Student: A phenylalanine sits in a target loop, just ahead of a pair of glycines. How does a minibinder approach that site? The target is a lipocalin-like domain-containing protein from Xanthocytophaga.

Target: MENKNLILVRSFIRNHRYRLLMVGLLFMYSCNLLDEEVLNSRKAFIGSYSIQQKCGNSQDPYTLVITEGSSSSEILLSGIEPFGDEIIATISGNILTISSQSVRLKGQTASAKVSGSGTLTDGSIIEINFEFDFGGTTSCKATGYKL

Starting binder: DFRREIDRIEEQVEALEEVVRNKEPISPFLRRIVRDKLQSLLSQVERAISSNKDRRLERLFEQVEELLAILEQQ

Predicted structure:
Amino acid sequence: MENKNLILVRSFIRNHRYRLLMVGLLFMYSCNLLDEEVLNSRKAFIGSYSIQQKCGNSQDPYTLVITEGSSSSEILLSGIEPFGDEIIATISGNILTISSQSVRLKGQTASAKVSGSGTLTDGSIIEINFEFDFGGTTSCKATGYKL
Amino acid sequence: DFRREIDRIEEQVEALEEVVRNKEPISPFLRRIVRDKLQSLLSQVERAISSNKDRRLERLFEQVEELLAILEQQ
Repeated sequence: MENKNLILVRSFIRNHRYRLLMVGLLFMYSCNLLDEEVLNSRKAFIGSYSIQQKCGNSQDPYTLVITEGSSSSEILLSGIEPFGDEIIATISGNILTISSQSVRLKGQTASAKVSGSGTLTDGSIIEINFEFDFGGTTSCKATGYKL
Repeated sequence: DFRREIDRIEEQVEALEEVVRNKEPISPFLRRIVRDKLQSLLSQVERAISSNKDRRLERLFEQVEELLAILEQQ
């Protein structure tokens, strides 16, 4: 009777080991799939864009360059007026998000706090709505297409 | 609240002054933004003076006028 109970306990422990291994493999597999989807989504954003930006009554053309950020879900936005440094954005699918951050103004030591969000449509059409605080708040819409 | 309004205007003027008095060239985009904000602040200060005379507001008015003049000379 005790030997049968010990065999059942050992069998149960061994069965749980295989189940834990299978669950671990599934989590590792799922993590790899999610990483690939995020990297593919980021790749769609990467490139150069011809932008028209509207801030109040002004409208200004420029080139936006999007490059890879330090993490797999991050991109760097270069060339957005009036900023002289890169803006960090986080991607999720076709959506980019600019969490509140201070970015240096072009040709200045001063910085402005910026935040916003944007979308990439059909892998080529970009729209970014953002605002920045500098002597008051300015709201801007940058729209354009991938070159 | 009148005092809070003056404090906000002063903070915004101080931020713009740093850029206007910078020796480095101001980008055309930033120059338009700074000019538009200074013009808006000038109107705000002028209206606030009409409601309540205040020596801080009078100094701010003169400061904003000076900054606009400097900006237009660039």

Tutor: That residue is the target's F134. The binder's first two helices lie against its loop, neighbouring loops and nearby strands. Every structure here is computed, and each effect rests on a model's assessment of the interface, not on measurement.

Student: Take the binder replacements E18L and E24N. Is it true that they would impair recognition of the target?

Tutor: Not true; predicted recognition stays steady. On helix 1, E18 grazes the target's T109 and A110, while leucine finds no lasting contact. In the binder's loop, N24 turns a faint touch on the target's G107 and Q108 into a hydrogen bond to the G107 backbone, with no net benefit. The starting sequence remains the working design.

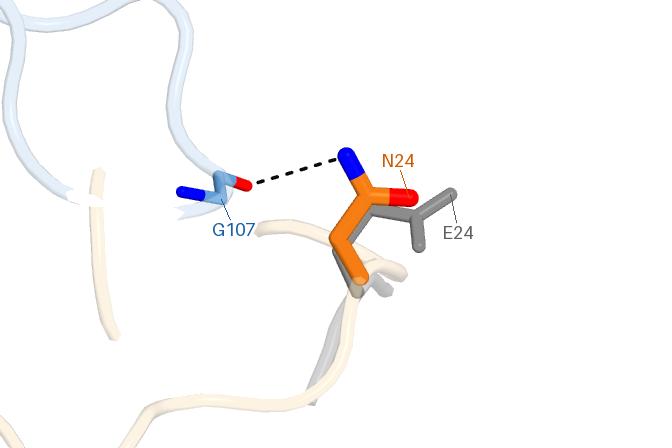
E24N beside the target's G107, with the old side chain gray, the new one orange and target residues blue. The close-ups each come from a single predicted structure, whose polar contacts are dashed; a bond that most other predictions lack is treated as absent in the text.

Student: What is the expected effect of I26Y with I33Q on binding?

Tutor: Essentially none, so neither is kept. Loop residue 26 loses its slight touch on the target's Q108. On helix 2, I33 only brushes the target's C55 and T138, whereas glutamine lies against F132 and hydrogen-bonds to T138. The binder's K37 also swaps backbone partners, so gains and losses may cancel.

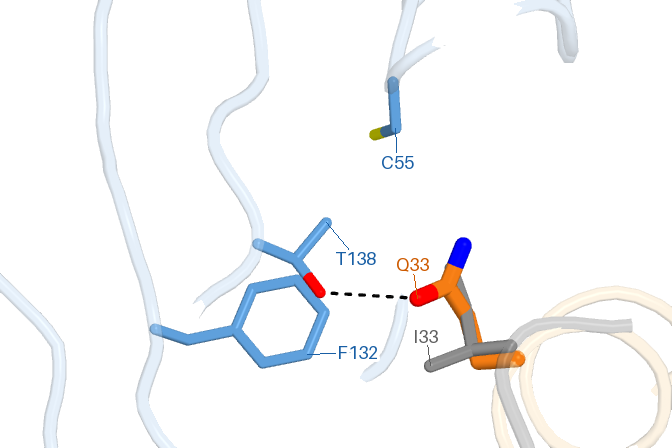
I33Q with the target's C55, F132 and T138.

Student: Does L30Y weaken the interaction?

Tutor: Yes, it is predicted to weaken it greatly, and we keep leucine. L30, on helix 2, rests against the target's P82, Q108 and F134. Tyrosine trades Q108 for L105, and the binder's N22 loses its hydrogen bond to Q108. The large ring probably crowds this space between target loops.

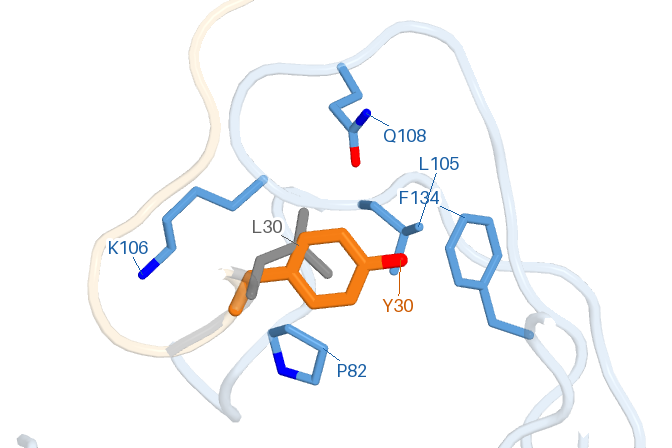
L30Y among the target's P82, L105, K106, Q108 and F134.

Student: Is binding diminished in the variant with V19N and R32F?

Tutor: Yes, the prediction is diminished binding, so both are dropped. V19, on helix 1, contacts the target's Q108 and F134; polar asparagine retains only F134. On helix 2, phenylalanine lies against the target's N57 and S58 but cannot reproduce R32's salt bridge with D60. Either loss could be responsible.

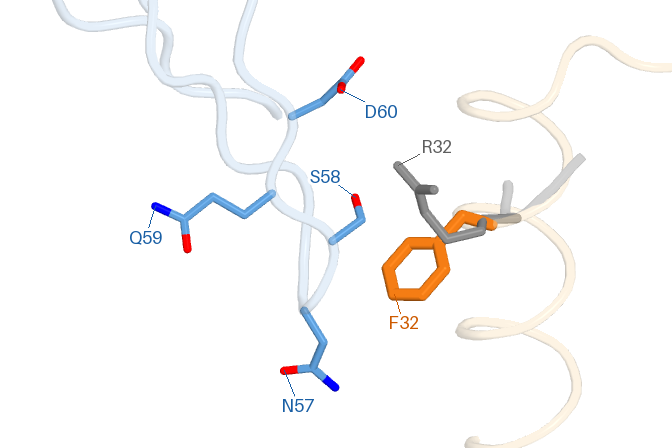
R32F near the target's N57, S58, Q59 and D60.

Student: Is the binder worse than the working design after F29R and K37Q?

Tutor: Yes, it is predicted to bind far worse, and we discard the pair. F29, on helix 2, spreads its ring across the target's C55, D60, E81 and P82. Further along, K37 lies over target residues F134 to G136 and hydrogen-bonds to T138 and the T137 backbone. The variant has no reliable placement, so I cannot describe new contacts or divide the blame.

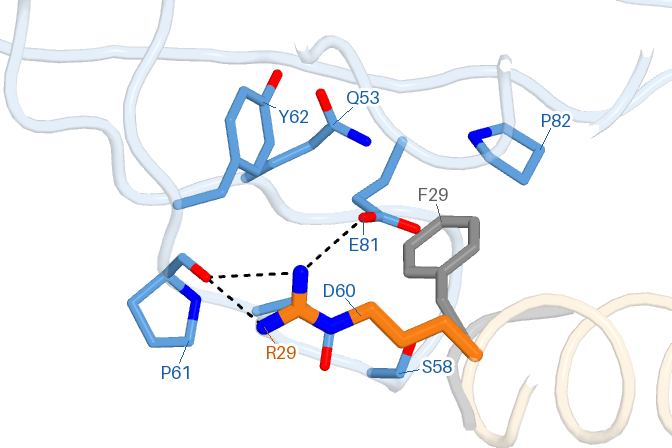
F29R with nearby target residues including D60, E81 and P82.

Student: Suppose I say L16K with F29D would impair recognition. True?

Tutor: True, predicted recognition suffers badly, and neither stays. L16, on helix 1, covers the target's F134 and G135; lysine keeps G135 but meets F134 through a backbone hydrogen bond. D29 forms a salt bridge with the target's K106, yet sits near the like-charged E81, and the binder shifts. Lost hydrophobic packing and charge repulsion are both plausible causes.

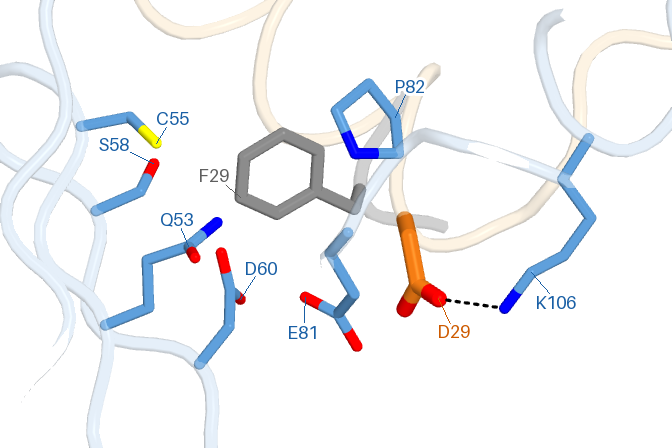
F29D with target residues including D60, E81, P82 and K106.

Student: Briefly, what should A15G with N22Q do to binding?

Tutor: They are expected to diminish it, so we leave them out. Both are on helix 1. Glycine loses alanine's faint touch on the target's G135. Q22 keeps the hydrogen bond to the target's Q108, nestles against it and adds a bond to the G107 backbone. Those contacts don't explain the decline, though glycine's tendency to loosen helices might.

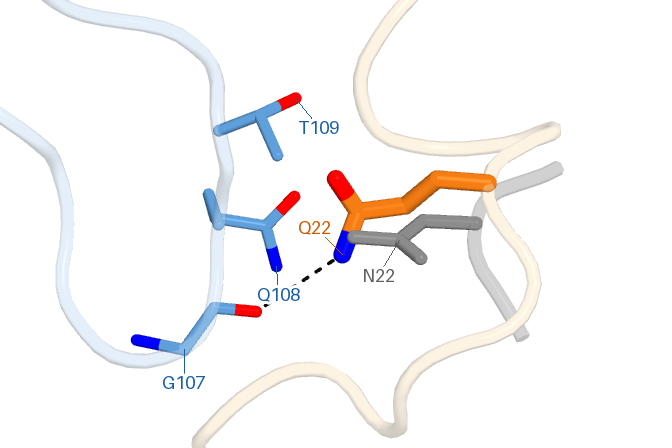
N22Q beside the target's G107, Q108 and T109.

Student: Do Q12R and K37E weaken the interaction?

Tutor: Yes, severely in the prediction, and both are set aside. Q12, on helix 1, originally rests on the target's G135, but this variant cannot be placed with confidence. Reversing the charge at 37 removes an amine suited to the target's backbone and threonine oxygens. Both variants lacking K37 lose a dependable placement, which suggests it matters, although neither isolates it.

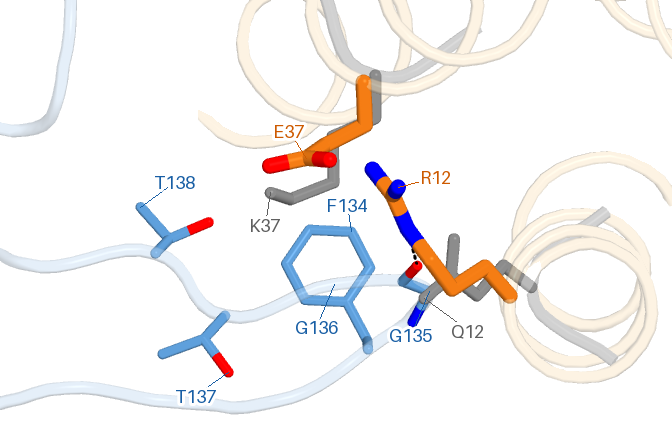
K37E and Q12R along the target's F134 to T138.

Student: Is binding diminished in the L16F variant?

Tutor: Yes, modelled binding is diminished, so L16 stays. Phenylalanine touches the target's F134 and G135 just as leucine does, but the binder's K37 no longer lies against G135 and G136. I infer that the bulkier ring disturbs the fit around this loop.

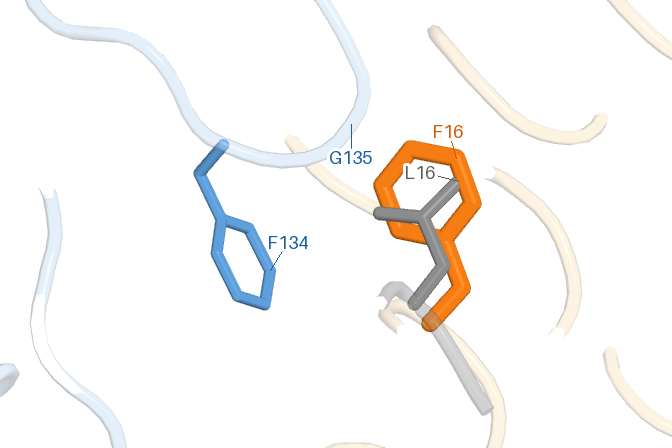
L16F against the target's F134 and G135.

Student: Is it a worse binder after Q12N?

Tutor: No, it is predicted to bind better, and this becomes the working design. Asparagine preserves the contact with the target's G135 and adds a hydrogen bond to the G136 backbone. Glycines leave their backbone accessible, and the shorter side chain seems to position its amide well for that.

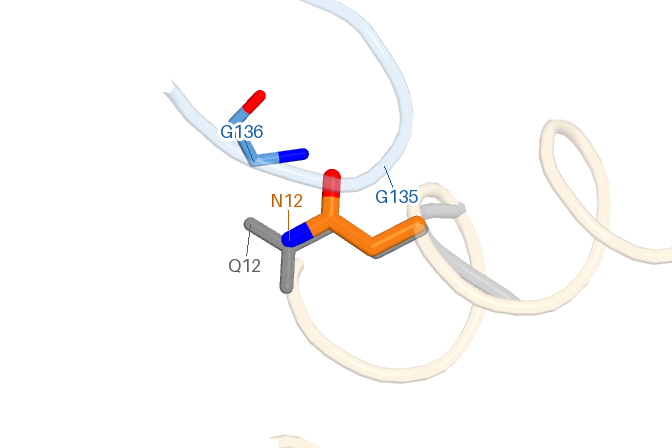
Q12N beside the target's G135 and G136.

Student: A15Q with N22S would impair recognition. Is that true?

Tutor: Not true; predicted recognition improves, and both join the working design. Where alanine hardly reaches the target's loop, Q15 lies against F134 and hydrogen-bonds to the G135 backbone. S22 keeps the bond to the target's Q108, which also gains one from the binder's P25 backbone. Binder E18 settles on the target's A110, while L30 and V34 lose contact with F134. Glutamine's reach is an appealing explanation, but the replacements come together.

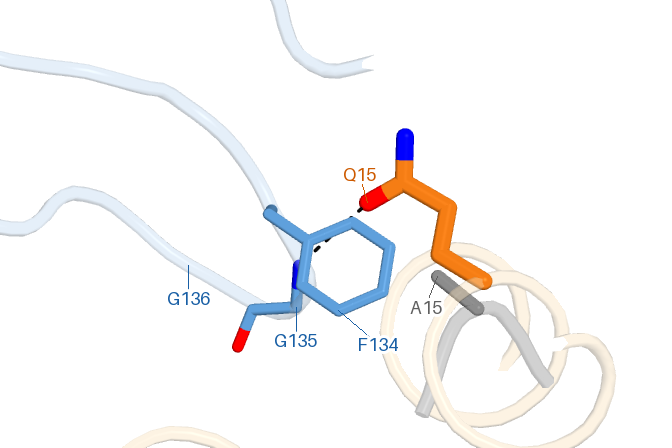
A15Q with the target's F134, G135 and G136.

Student: What effect is expected from S22A?

Tutor: No appreciable effect on binding, and S22 stays. Alanine has no hydroxyl to bond with the target's Q108 and only skims it, while the binder's E18 leaves A110. That hydrogen bond therefore looks dispensable here.

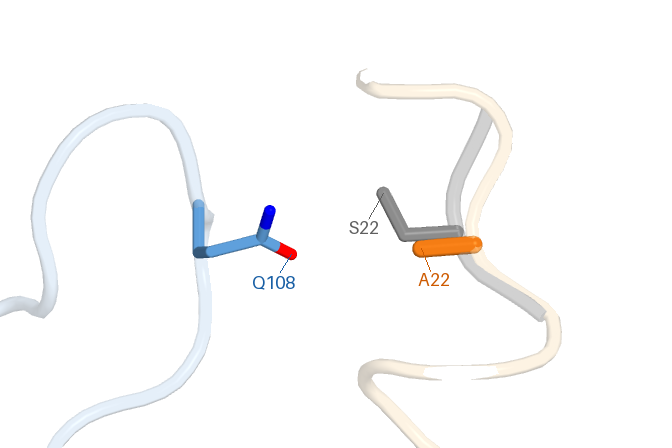
S22A beside the target's Q108.

Student: Does A69E weaken the interaction?

Tutor: No, the computed interaction is essentially unaffected, so it isn't adopted. Position 69 is on helix 3, and neither alanine nor glutamate makes lasting contact with the target, which probably explains the indifference.

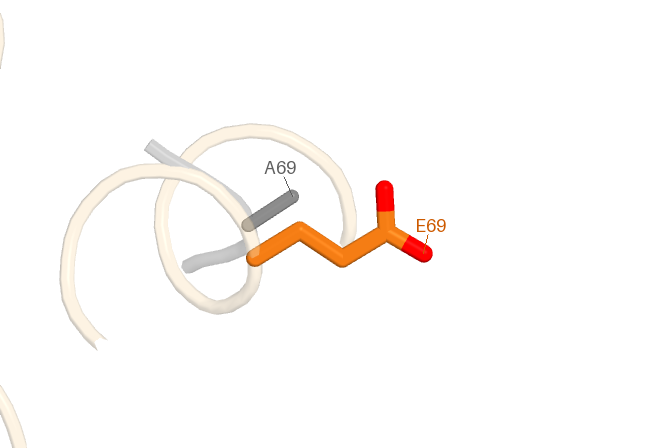
A69E, with no target residue close enough to draw.

Student: Is binding diminished with E24L and L30M?

Tutor: No, predicted binding is about the same, and the working design stands. L24 rests against the target's Q108, which glutamate merely grazes. L30 now contacts the target's L105 and Q108; methionine reaches P82, L105 and F134. Those are tyrosine's partners too, so perhaps a flexible chain fits where a rigid ring struggles.

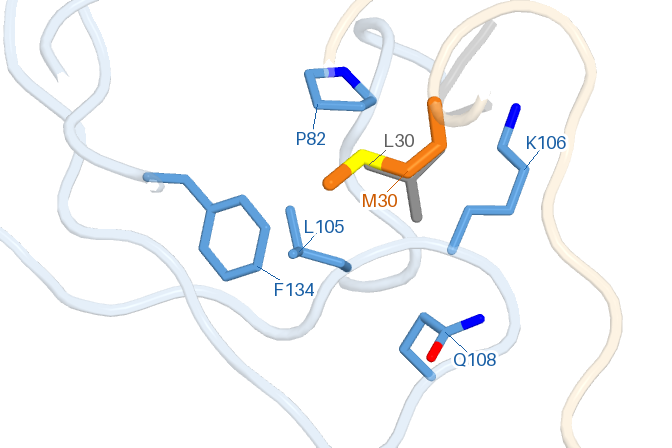
L30M among the target's P82, L105, K106, Q108 and F134.

Student: Is the binder worse after E24L with L30T?

Tutor: No, it is predicted to bind better, and both enter the working design. L24 again lies on the target's Q108. T30 gives up leucine's contacts and only brushes P82, while the binder's V34 regains the target's F134 and R32 meets S58. The previous variant shares E24L, so threonine outperforms methionine in this setting, possibly by letting helix 2 settle. Whether it helps without L24 is unknown.

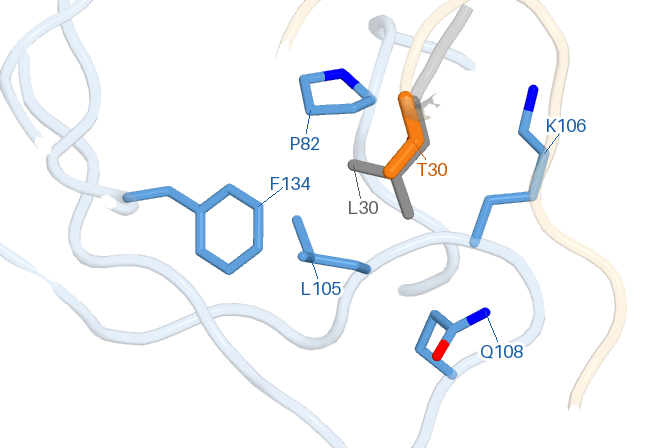
L30T among the target's P82, L105, K106, Q108 and F134.

Student: Would it be true to say I26Y with S27G impairs recognition?

Tutor: True, predicted recognition is impaired, so neither is retained. In the binder's loop, Y26 makes fuller contact with the target's Q108 than isoleucine does, while G27 loses serine's light touch on E81 and K106. Binder V19 parts from Q108, and E18 from A110. Glycine may loosen the loop, but its effect isn't separated from tyrosine's.

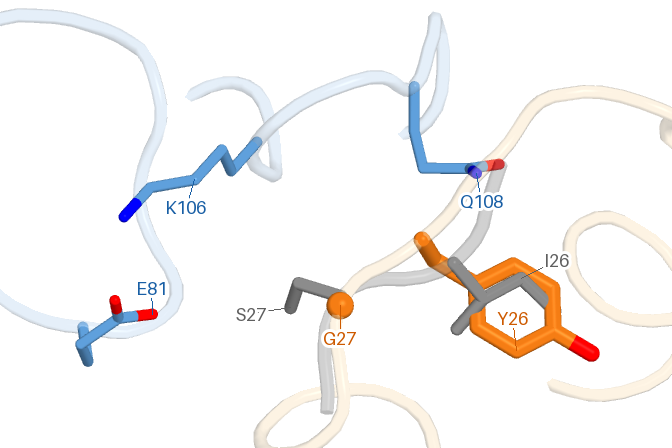
I26Y and S27G near the target's E81, K106 and Q108.

Student: And the expected effect of R21L with I33M?

Tutor: Binding should be about unchanged, and we keep neither. Position 21, on helix 1, has no sustained target contact with either side chain. M33 lies on the target's F132, as I33 does by now, apparently an even hydrophobic exchange.

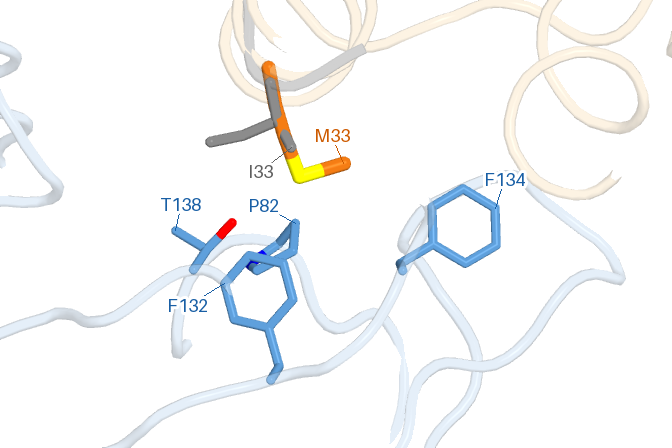
I33M with the target's P82, F132, F134 and T138.

Student: Which design comes out best overall?

Tutor: The one carrying Q12N, A15Q, N22S, E24L and L30T. It is predicted to bind far better than the start, with a confidently modelled interface.

Final binder: DFRREIDRIEENVEQLEEVVRSKLPISPFTRRIVRDKLQSLLSQVERAISSNKDRRLERLFEQVEELLAILEQQ

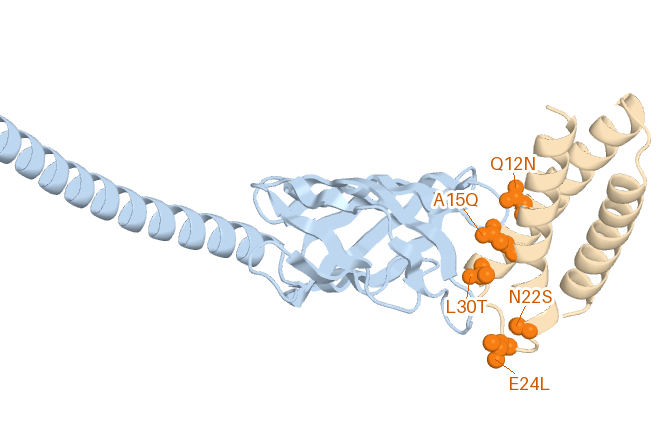
The final complex, with the target pale blue, the binder pale orange and side chains that differ from the start as orange spheres.

Student: So what does this target want from a binder?

Tutor: The predictions favor surrounding the target's F134 with modest hydrophobic side chains, the binder's L16, V19 and V34, while polar Q15 and K37 bond to the adjacent backbone. They favor asparagine at 12, though its bond to the target's G136 is absent from the final model. On helix 2, the best design keeps aromatic F29 over the target's C55 and P82, positive R32 opposite D60 and hydrophobic I33 on F132. Around the target's Q108, it uses a small residue at 22, leucine at 24 and compact threonine at 30.

The clearest things to avoid are aromatic rings at binder positions 16 and 30. Charges at 16 or 29, losing K37, changing V19 and R32, and glycine at 15 or 27 also accompany weaker predicted binding, though only in paired replacements.